The target is a UPF0758 domain-containing protein from an unclassified member of the Planctomycetota, and the sequence may cover just one of its domains: MKKDYKHPGGKLRRLGPSCCTDKELLAIIINSGTKNLTAEQIAEKLLDKFGMVYNFAGKMLKELMEVEGIGAVKATQIAAIFELTKRIIRHIESQ

The starting binder is a nanobody: DVQLVESGGGLVQPGGSLRLSCAASESRLSRFIMAWYRQGPGEQRELVAVIPLNGTTNYADSVKGRFTISRDNAKNMVYLLMSNLRPEDTAVYYCNRLFYDPWGQGTQVTVSS

Predicted structure:
């Protein structure tokens, strides 16, 4: 059952990160919307364009910035998180 | 380092089924988070299914409910069972370690009446 929380950040703090959808987690990472789009709407557009969150890894910054609401700062944040994720995965696999 | 060979592709009618296979000769696939990707004509390669070391498989929304990724560690194989195929599933399908850069040749799936 999903409660109607206004902001994904509040949901994460109250219920924990495992209770959040991929869209909600992306919205938290993006941190802010624009004049015309909420962070959740931008996250939805990212998922619509790339299908699933795993497809963000390895994307060029300019590819991420093709999504409405994603400027250089947000694209950099996304790229950094997925680079760290790749490094963690490679470390686990090398043991 | 892992040499992967995809197979099982072919021509199939809409609504049909195929099972793709991914084999490695020199490395244990059980050590890797494995994924299937596809690249349609004029499209970027996209991930469609992920099988972790342990736990829940994940799928792109476009294939959820129709595709199933699985592995057989004893045989060192990863599979993609595709059912209720649609023309938009036409693509070259690749198996790889999640987020790994070198790619195999892939296997062509064509869904056409």

The site is mostly helical, taking in the target's Y54, N55 and E63 and the stretch from F82 to S94, along with loop residues such as M52 and A57. Numbering runs sequentially along each chain and follows no antibody scheme. Nothing here is measured: every structure and every effect on binding is a prediction.

Each mutant is compared with the parent sequence, meaning the best design up to that point. Swaps always refer to the binder.

## Mutant 1: F32Y

F32Y, in CDR1, leaves predicted binding about the same, and the parent sequence stays. Both rings rest against the target's E93, and tyrosine's extra hydroxyl finds no new partner.

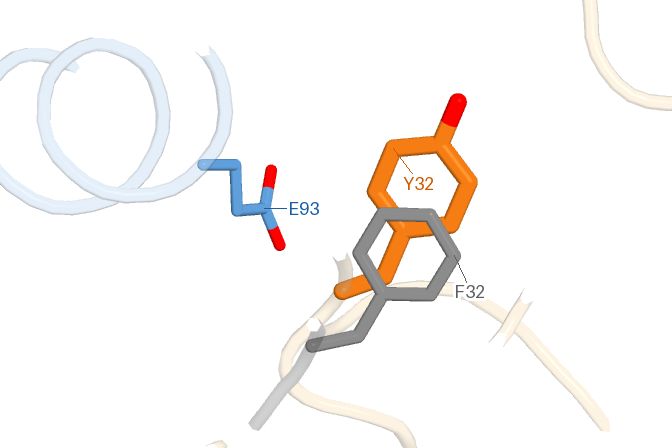
F32Y beside the target's E93, with the old side chain in gray, the new one in orange and target residues in blue. Here and below, any dashes link polar atoms that lie close in one sampled model; the text follows the consensus of the predictions, so the two can differ.

## Mutant 2: I33F

I33F, next along CDR1, comes out ahead in the prediction and is carried forward. Isoleucine lies against the target's I89 and makes a backbone hydrogen bond to E93. Phenylalanine keeps both contacts and also packs against E93, so the larger ring probably covers this helix better. Elsewhere, the binder's D61 gains a backbone hydrogen bond with the target's G51.

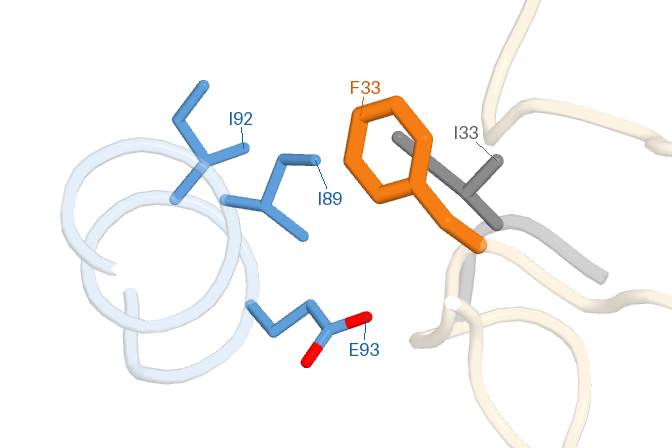
I33F with the target's I89, I92 and E93.

## Mutant 3: F99V

F99V, in CDR3, brings a large predicted loss. The phenylalanine nestles among the target's Y54, A57, K86 and I89, while the valine mutant has no reliable modelled pose. Valine is hydrophobic too, but likely too short to span these residues.

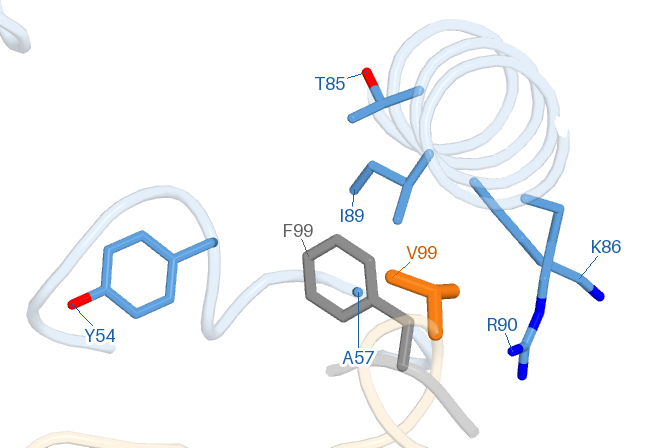
F99V with the target's Y54, A57, K86 and I89.

## Mutant 4: P52F

With P52F in CDR2, predicted binding is stronger, and this becomes the parent sequence. Proline makes no lasting contact, whereas phenylalanine reaches the target's Y54, plausibly adding useful aromatic packing. The binder's Q44 also gains a hydrogen bond to the target's K59, and the D61 bond to G51 disappears.

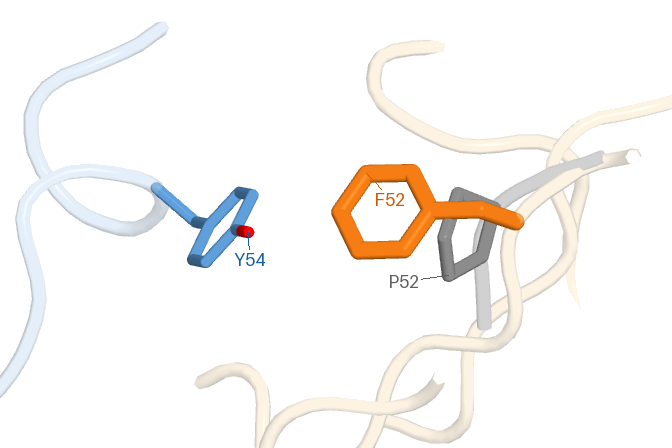
P52F with the target's Y54.

## Mutant 5: F32L/M34I/L53P/N58D

F32L/M34I/L53P/N58D gives a predicted gain, and all four swaps are kept. In CDR1, L32 rests on the target's E93 as phenylalanine did, and position 34 has no steady contact before or after. In CDR2, P53 gives up leucine's faint touch on the target's I92. N58 only grazes the target's M52 and Y54 in the parent, but D58 packs against Y54 and hydrogen bonds to it, a natural pairing for a carboxylate and a tyrosine.

The binder's R28 also gains a hydrogen bond to the E93 backbone, and F99 extends its packing to the target's F82 and T85. With so much changing together, no single swap can take the credit.

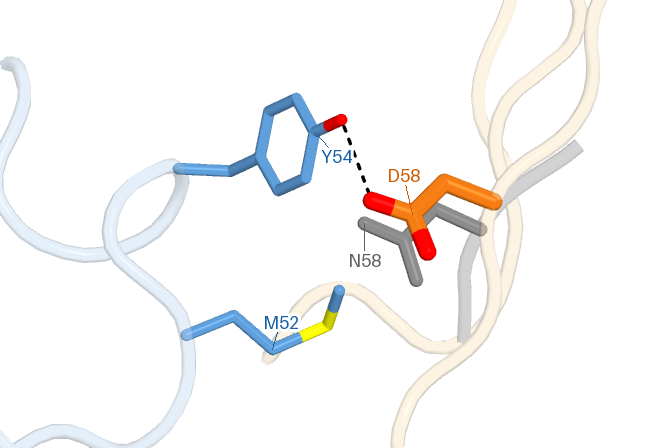
N58D with the target's M52 and Y54.

## Mutant 6: F52G

The F52G mutant is expected to be a weaker binder, so F52 stays. By now the ring only brushes the target's Y54, and glycine makes no steady contact. The binder also loses R28's hydrogen bond and F99's packing on the target's F82 and T85. Since both proline and glycine fare worse here, the ring may help seat the binder more than its light contact suggests.

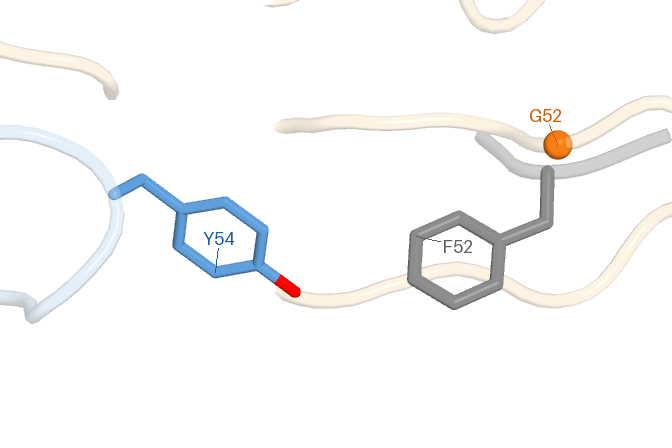
F52G with the target's Y54.

## Mutant 7: R97W

R97W, in CDR3, falls far behind in the prediction. Arginine forms a salt bridge with the target's E93, despite sitting near the positive R90. Tryptophan cannot make that bridge and adds rigid bulk, either of which could explain why the mutant finds no dependable pose.

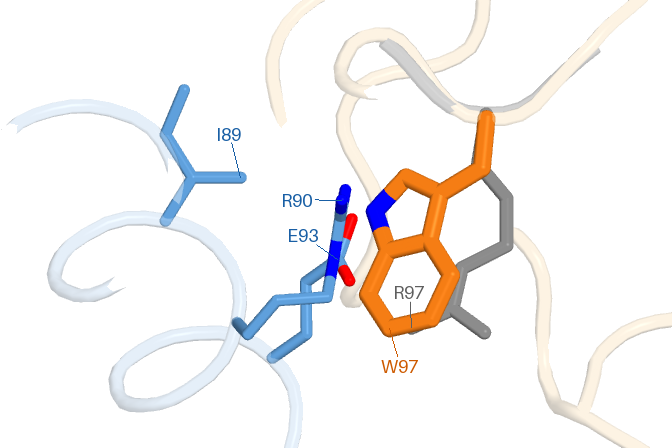
R97W laid onto the parent's pose, with the target's I89, R90 and E93.

## Mutant 8: F33L

Predicted binding is weaker with F33L. In the current parent, F33 covers the target's I89, I92 and E93. Leucine keeps the backbone hydrogen bond and the packing on I89 and E93 but misses I92. Like isoleucine, it seems to offer this patch less surface than the ring does.

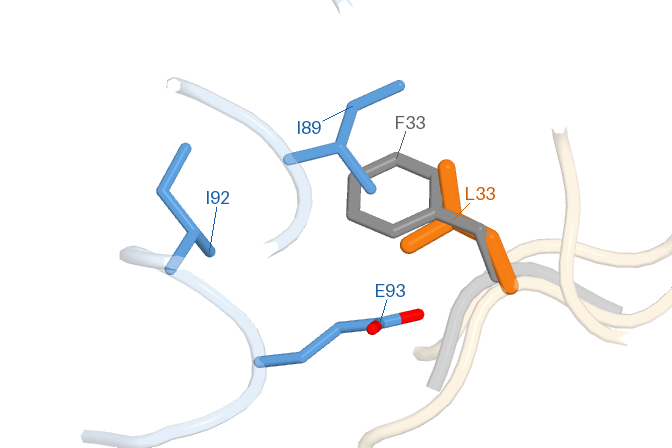
F33L with the target's I89, I92 and E93.

## Mutant 9: R31I/F33I/R97E/Y100G

R31I/F33I/R97E/Y100G produces a large predicted loss, with no trustworthy pose. In the parent, R31 in CDR1 lies against the target's Q95 and hydrogen bonds to its backbone, which an isoleucine side chain cannot do. F33I undoes an earlier gain, R97E puts a negative charge where the salt bridge to the target's E93 was, and Y100G removes a CDR3 ring that just skims the target's R90. The charge reversal is a likely culprit, but the effects cannot be separated.

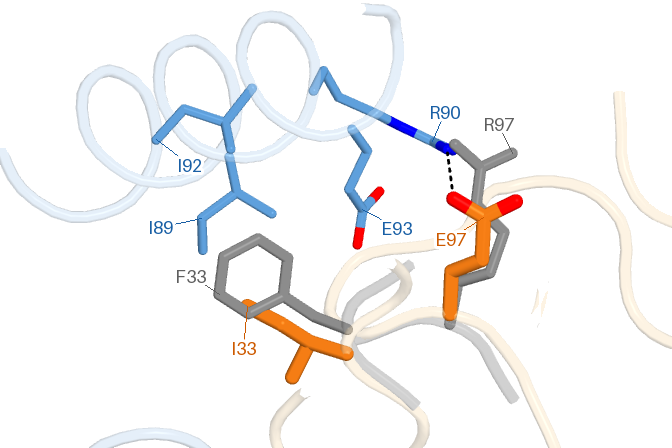
F33I and R97E with the target's I89, R90, I92 and E93.

## Mutant 10: Y59F

Y59F, in CDR2, makes no real difference to the prediction and is not adopted. Either ring only grazes the target's M52, so the hydroxyl appears dispensable. The binder's R28 loses its hydrogen bond at no evident cost.

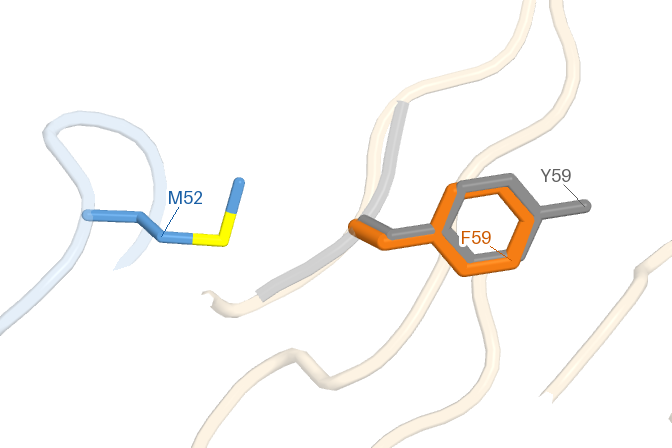
Y59F with the target's M52.

## Mutant 11: R28N

R28N, in CDR1, comes out level with the parent sequence, which is retained. The shorter asparagine loses arginine's hydrogen bond to the target's E93 backbone, and the binder's F99 slips off the target's F82. Neither contact seems essential.

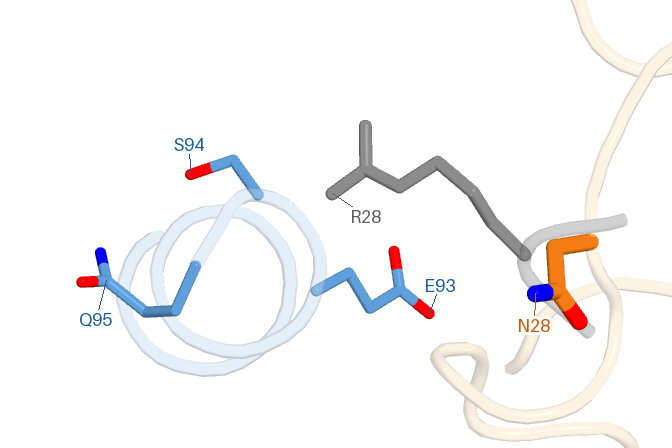
R28N with the target's E93, S94 and Q95.

## Mutant 12: L98F

L98F, in CDR3, is inferior by the score. Both side chains pack against the target's Y54, and both residues make a backbone hydrogen bond to R90. Phenylalanine also reaches the target's I89, and the binder's F52 settles onto Y54. However, F99 loses its own contact with Y54, and R28 loses its hydrogen bond. The bigger ring may be crowding its neighbour, F99.

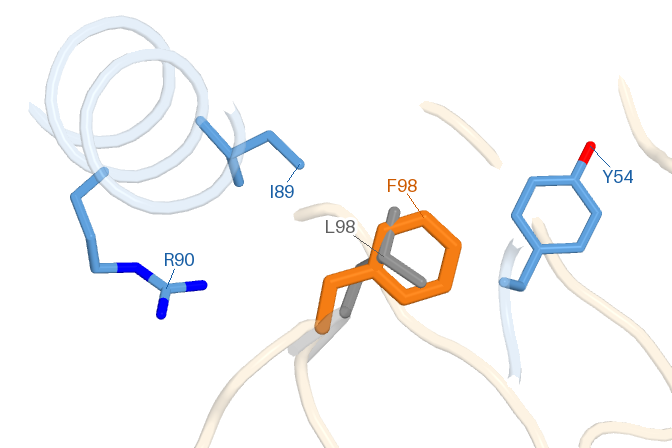
L98F with the target's Y54, I89 and R90.

## Mutant 13: L98E

L98E makes predicted binding far weaker, and no convincing pose emerges. Leucine offers a nonpolar surface to the target's Y54. Glutamate would probably have to shed water and bury its charge in that spot, a cost the nearby R90 evidently does not repay.

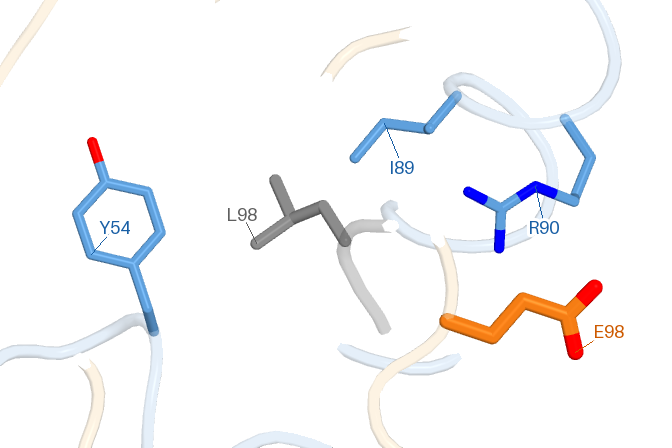
L98E laid onto the parent's pose, with the target's Y54, I89 and R90.

## Mutant 14: D58Y

D58Y comes out behind in the prediction. Aspartate both packs against the target's Y54 and hydrogen bonds to it, while tyrosine makes only glancing contact. A compact hydrogen bond acceptor seems to suit this position better than another ring.

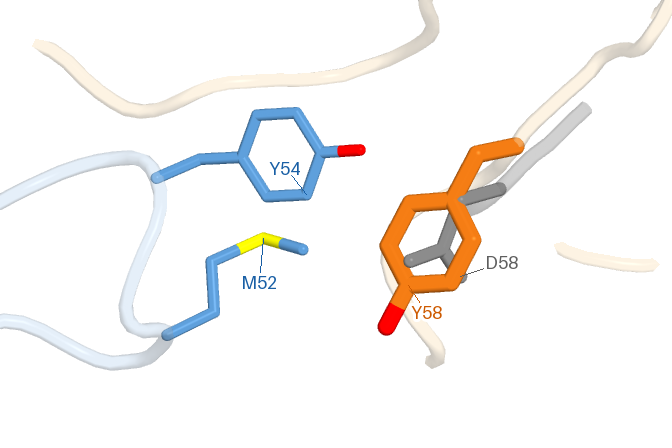
D58Y with the target's M52 and Y54.

## Mutant 15: L98R

The L98R mutant is expected to be a much weaker binder, and its pose is uncertain. It replaces the leucine on the target's Y54 with a long, positive side chain close to the target's R90. Repulsion may contribute, but glutamate also does badly, so the simpler inference is that this spot disfavors charge of either sign.

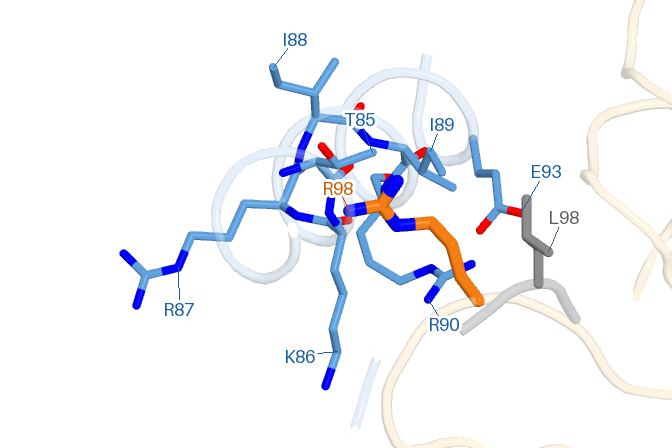
L98R laid onto the parent's pose, with target residues including K86, I89, R90 and E93.

## Mutant 16: F33G

F33G leads to a large predicted loss, leaving the binder without a reliable pose. Glycine has no side chain to cover the target's I89, I92 and E93, and it may also loosen the backbone that hydrogen bonds to E93. This fits the size trend at position 33: phenylalanine leads, isoleucine and leucine trail, and glycine is far behind.

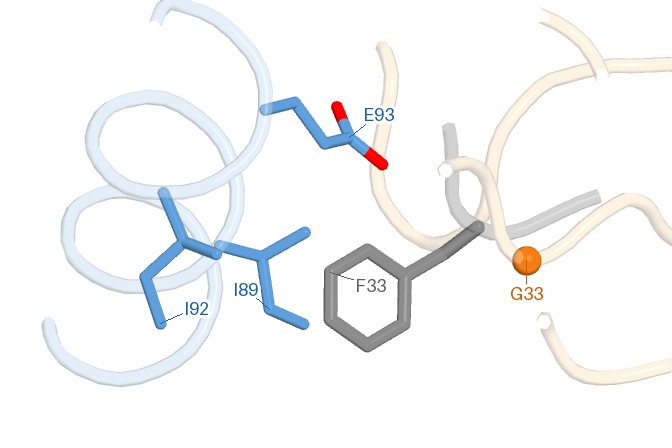
F33G with the target's I89, I92 and E93.

## Mutant 17: F99D

F99D is far inferior by the score. Aspartate makes a salt bridge and a backbone hydrogen bond with the target's K86, but gives up the ring's packing on Y54, A57, F82, T85, K86 and I89. Other contacts shift too: the binder's L98 leaves Y54 and Q44 loses its bond to K59, while L47, F52 and R97 gain contacts. As with valine, the likely problem is the missing ring, and a new charge pair does not make up for it.

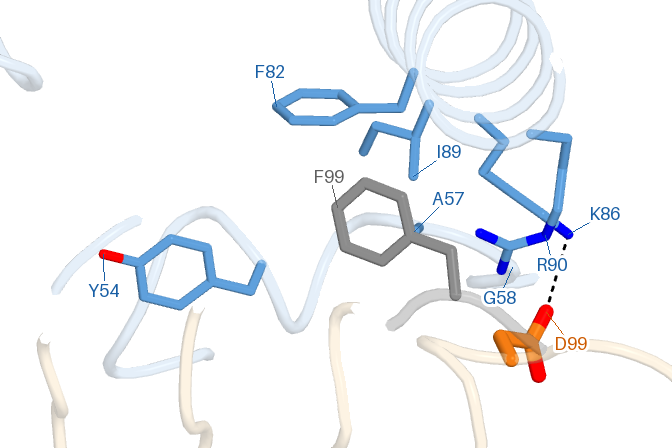
F99D with target residues including Y54, A57, F82, K86 and I89.

## Mutant 18: R28K/L32P/R97K/Y100F

For R28K/L32P/R97K/Y100F, predicted binding is much weaker. K28 loses the hydrogen bond to the target's E93 backbone, P32 still rests on E93, and F100 skims the target's R90 as tyrosine did. K97 keeps a positive charge but no longer forms the salt bridge with E93. That loss is a plausible cause, though proline could also strain CDR1, and neither swap is tested alone.

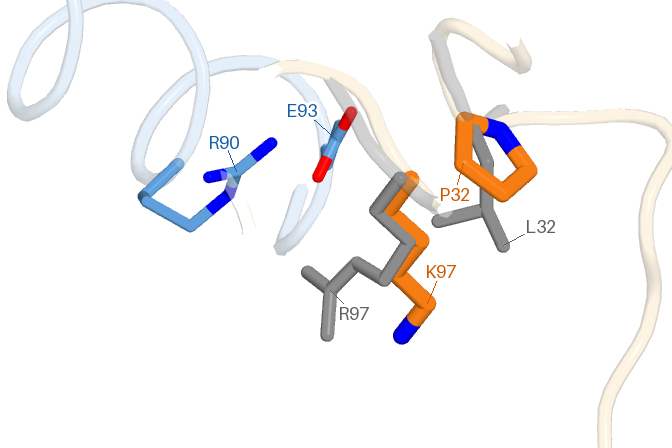
R97K and L32P with the target's R90 and E93.

## Mutant 19: L32D

L32D drops far behind in the prediction, with no dependable pose. Leucine lies against the target's E93, as phenylalanine, tyrosine and proline do in other designs. Aspartate would set one negative charge beside another, and the two probably repel.

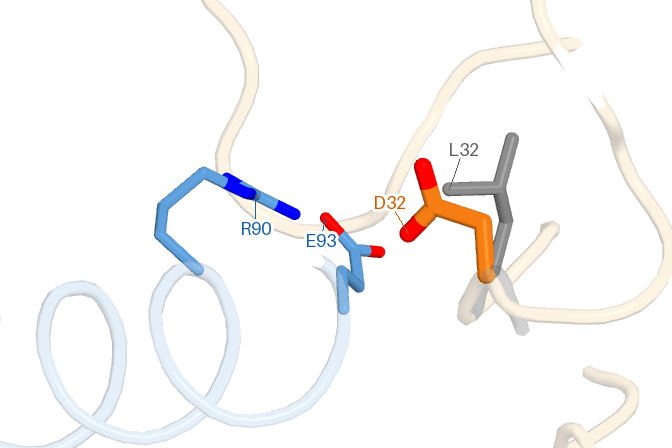
L32D laid onto the parent's pose, with the target's R90 and E93.

## What the target wants

The best design overall is mutant 5, which carries F32L/I33F/M34I/P52F/L53P/N58D and is predicted to bind far more strongly than the starting nanobody, with a confidently modelled interface.

Its sequence is: DVQLVESGGGLVQPGGSLRLSCAASESRLSRLFIAWYRQGPGEQRELVAVIFPNGTTDYADSVKGRFTISRDNAKNMVYLLMSNLRPEDTAVYYCNRLFYDPWGQGTQVTVSS

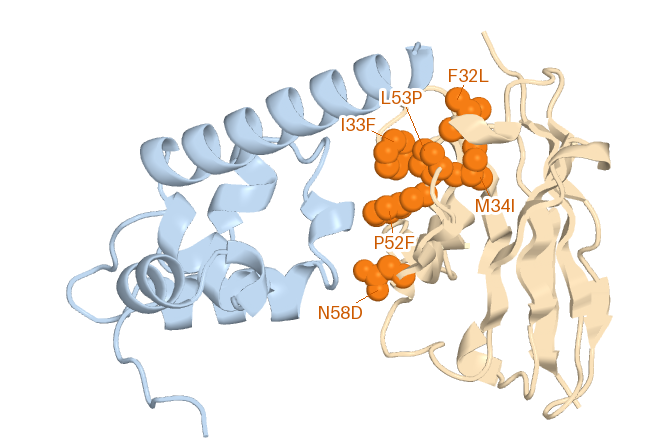
The final complex, with the target in pale blue, the binder in pale orange and the side chains that differ from the start as orange spheres.

The predictions favor a hydrophobic core built from the binder's CDR3 and CDR1. Position 99 wants a phenylalanine reaching from the target's Y54 and A57 across to I89. Position 98 does best with leucine against Y54, and position 33 with phenylalanine over I89, I92 and E93.

Around that core, the target's E93 is best served by arginine at binder position 97 and an uncharged residue such as leucine at 32. The target's Y54 favors aspartate at 58 and phenylalanine at 52. The binder's R31, Q44, L47, V50 and D101 also make modelled contacts, but none is tested alone. Positions 28 and 59 tolerate the single swaps tried.

The predictions argue against shrinking the rings at 33, 52 or 99, adding bulk at 58 or 98, putting a charge at 98, placing aspartate at 32 or 99, and giving up the salt bridge between the binder's R97 and the target's E93.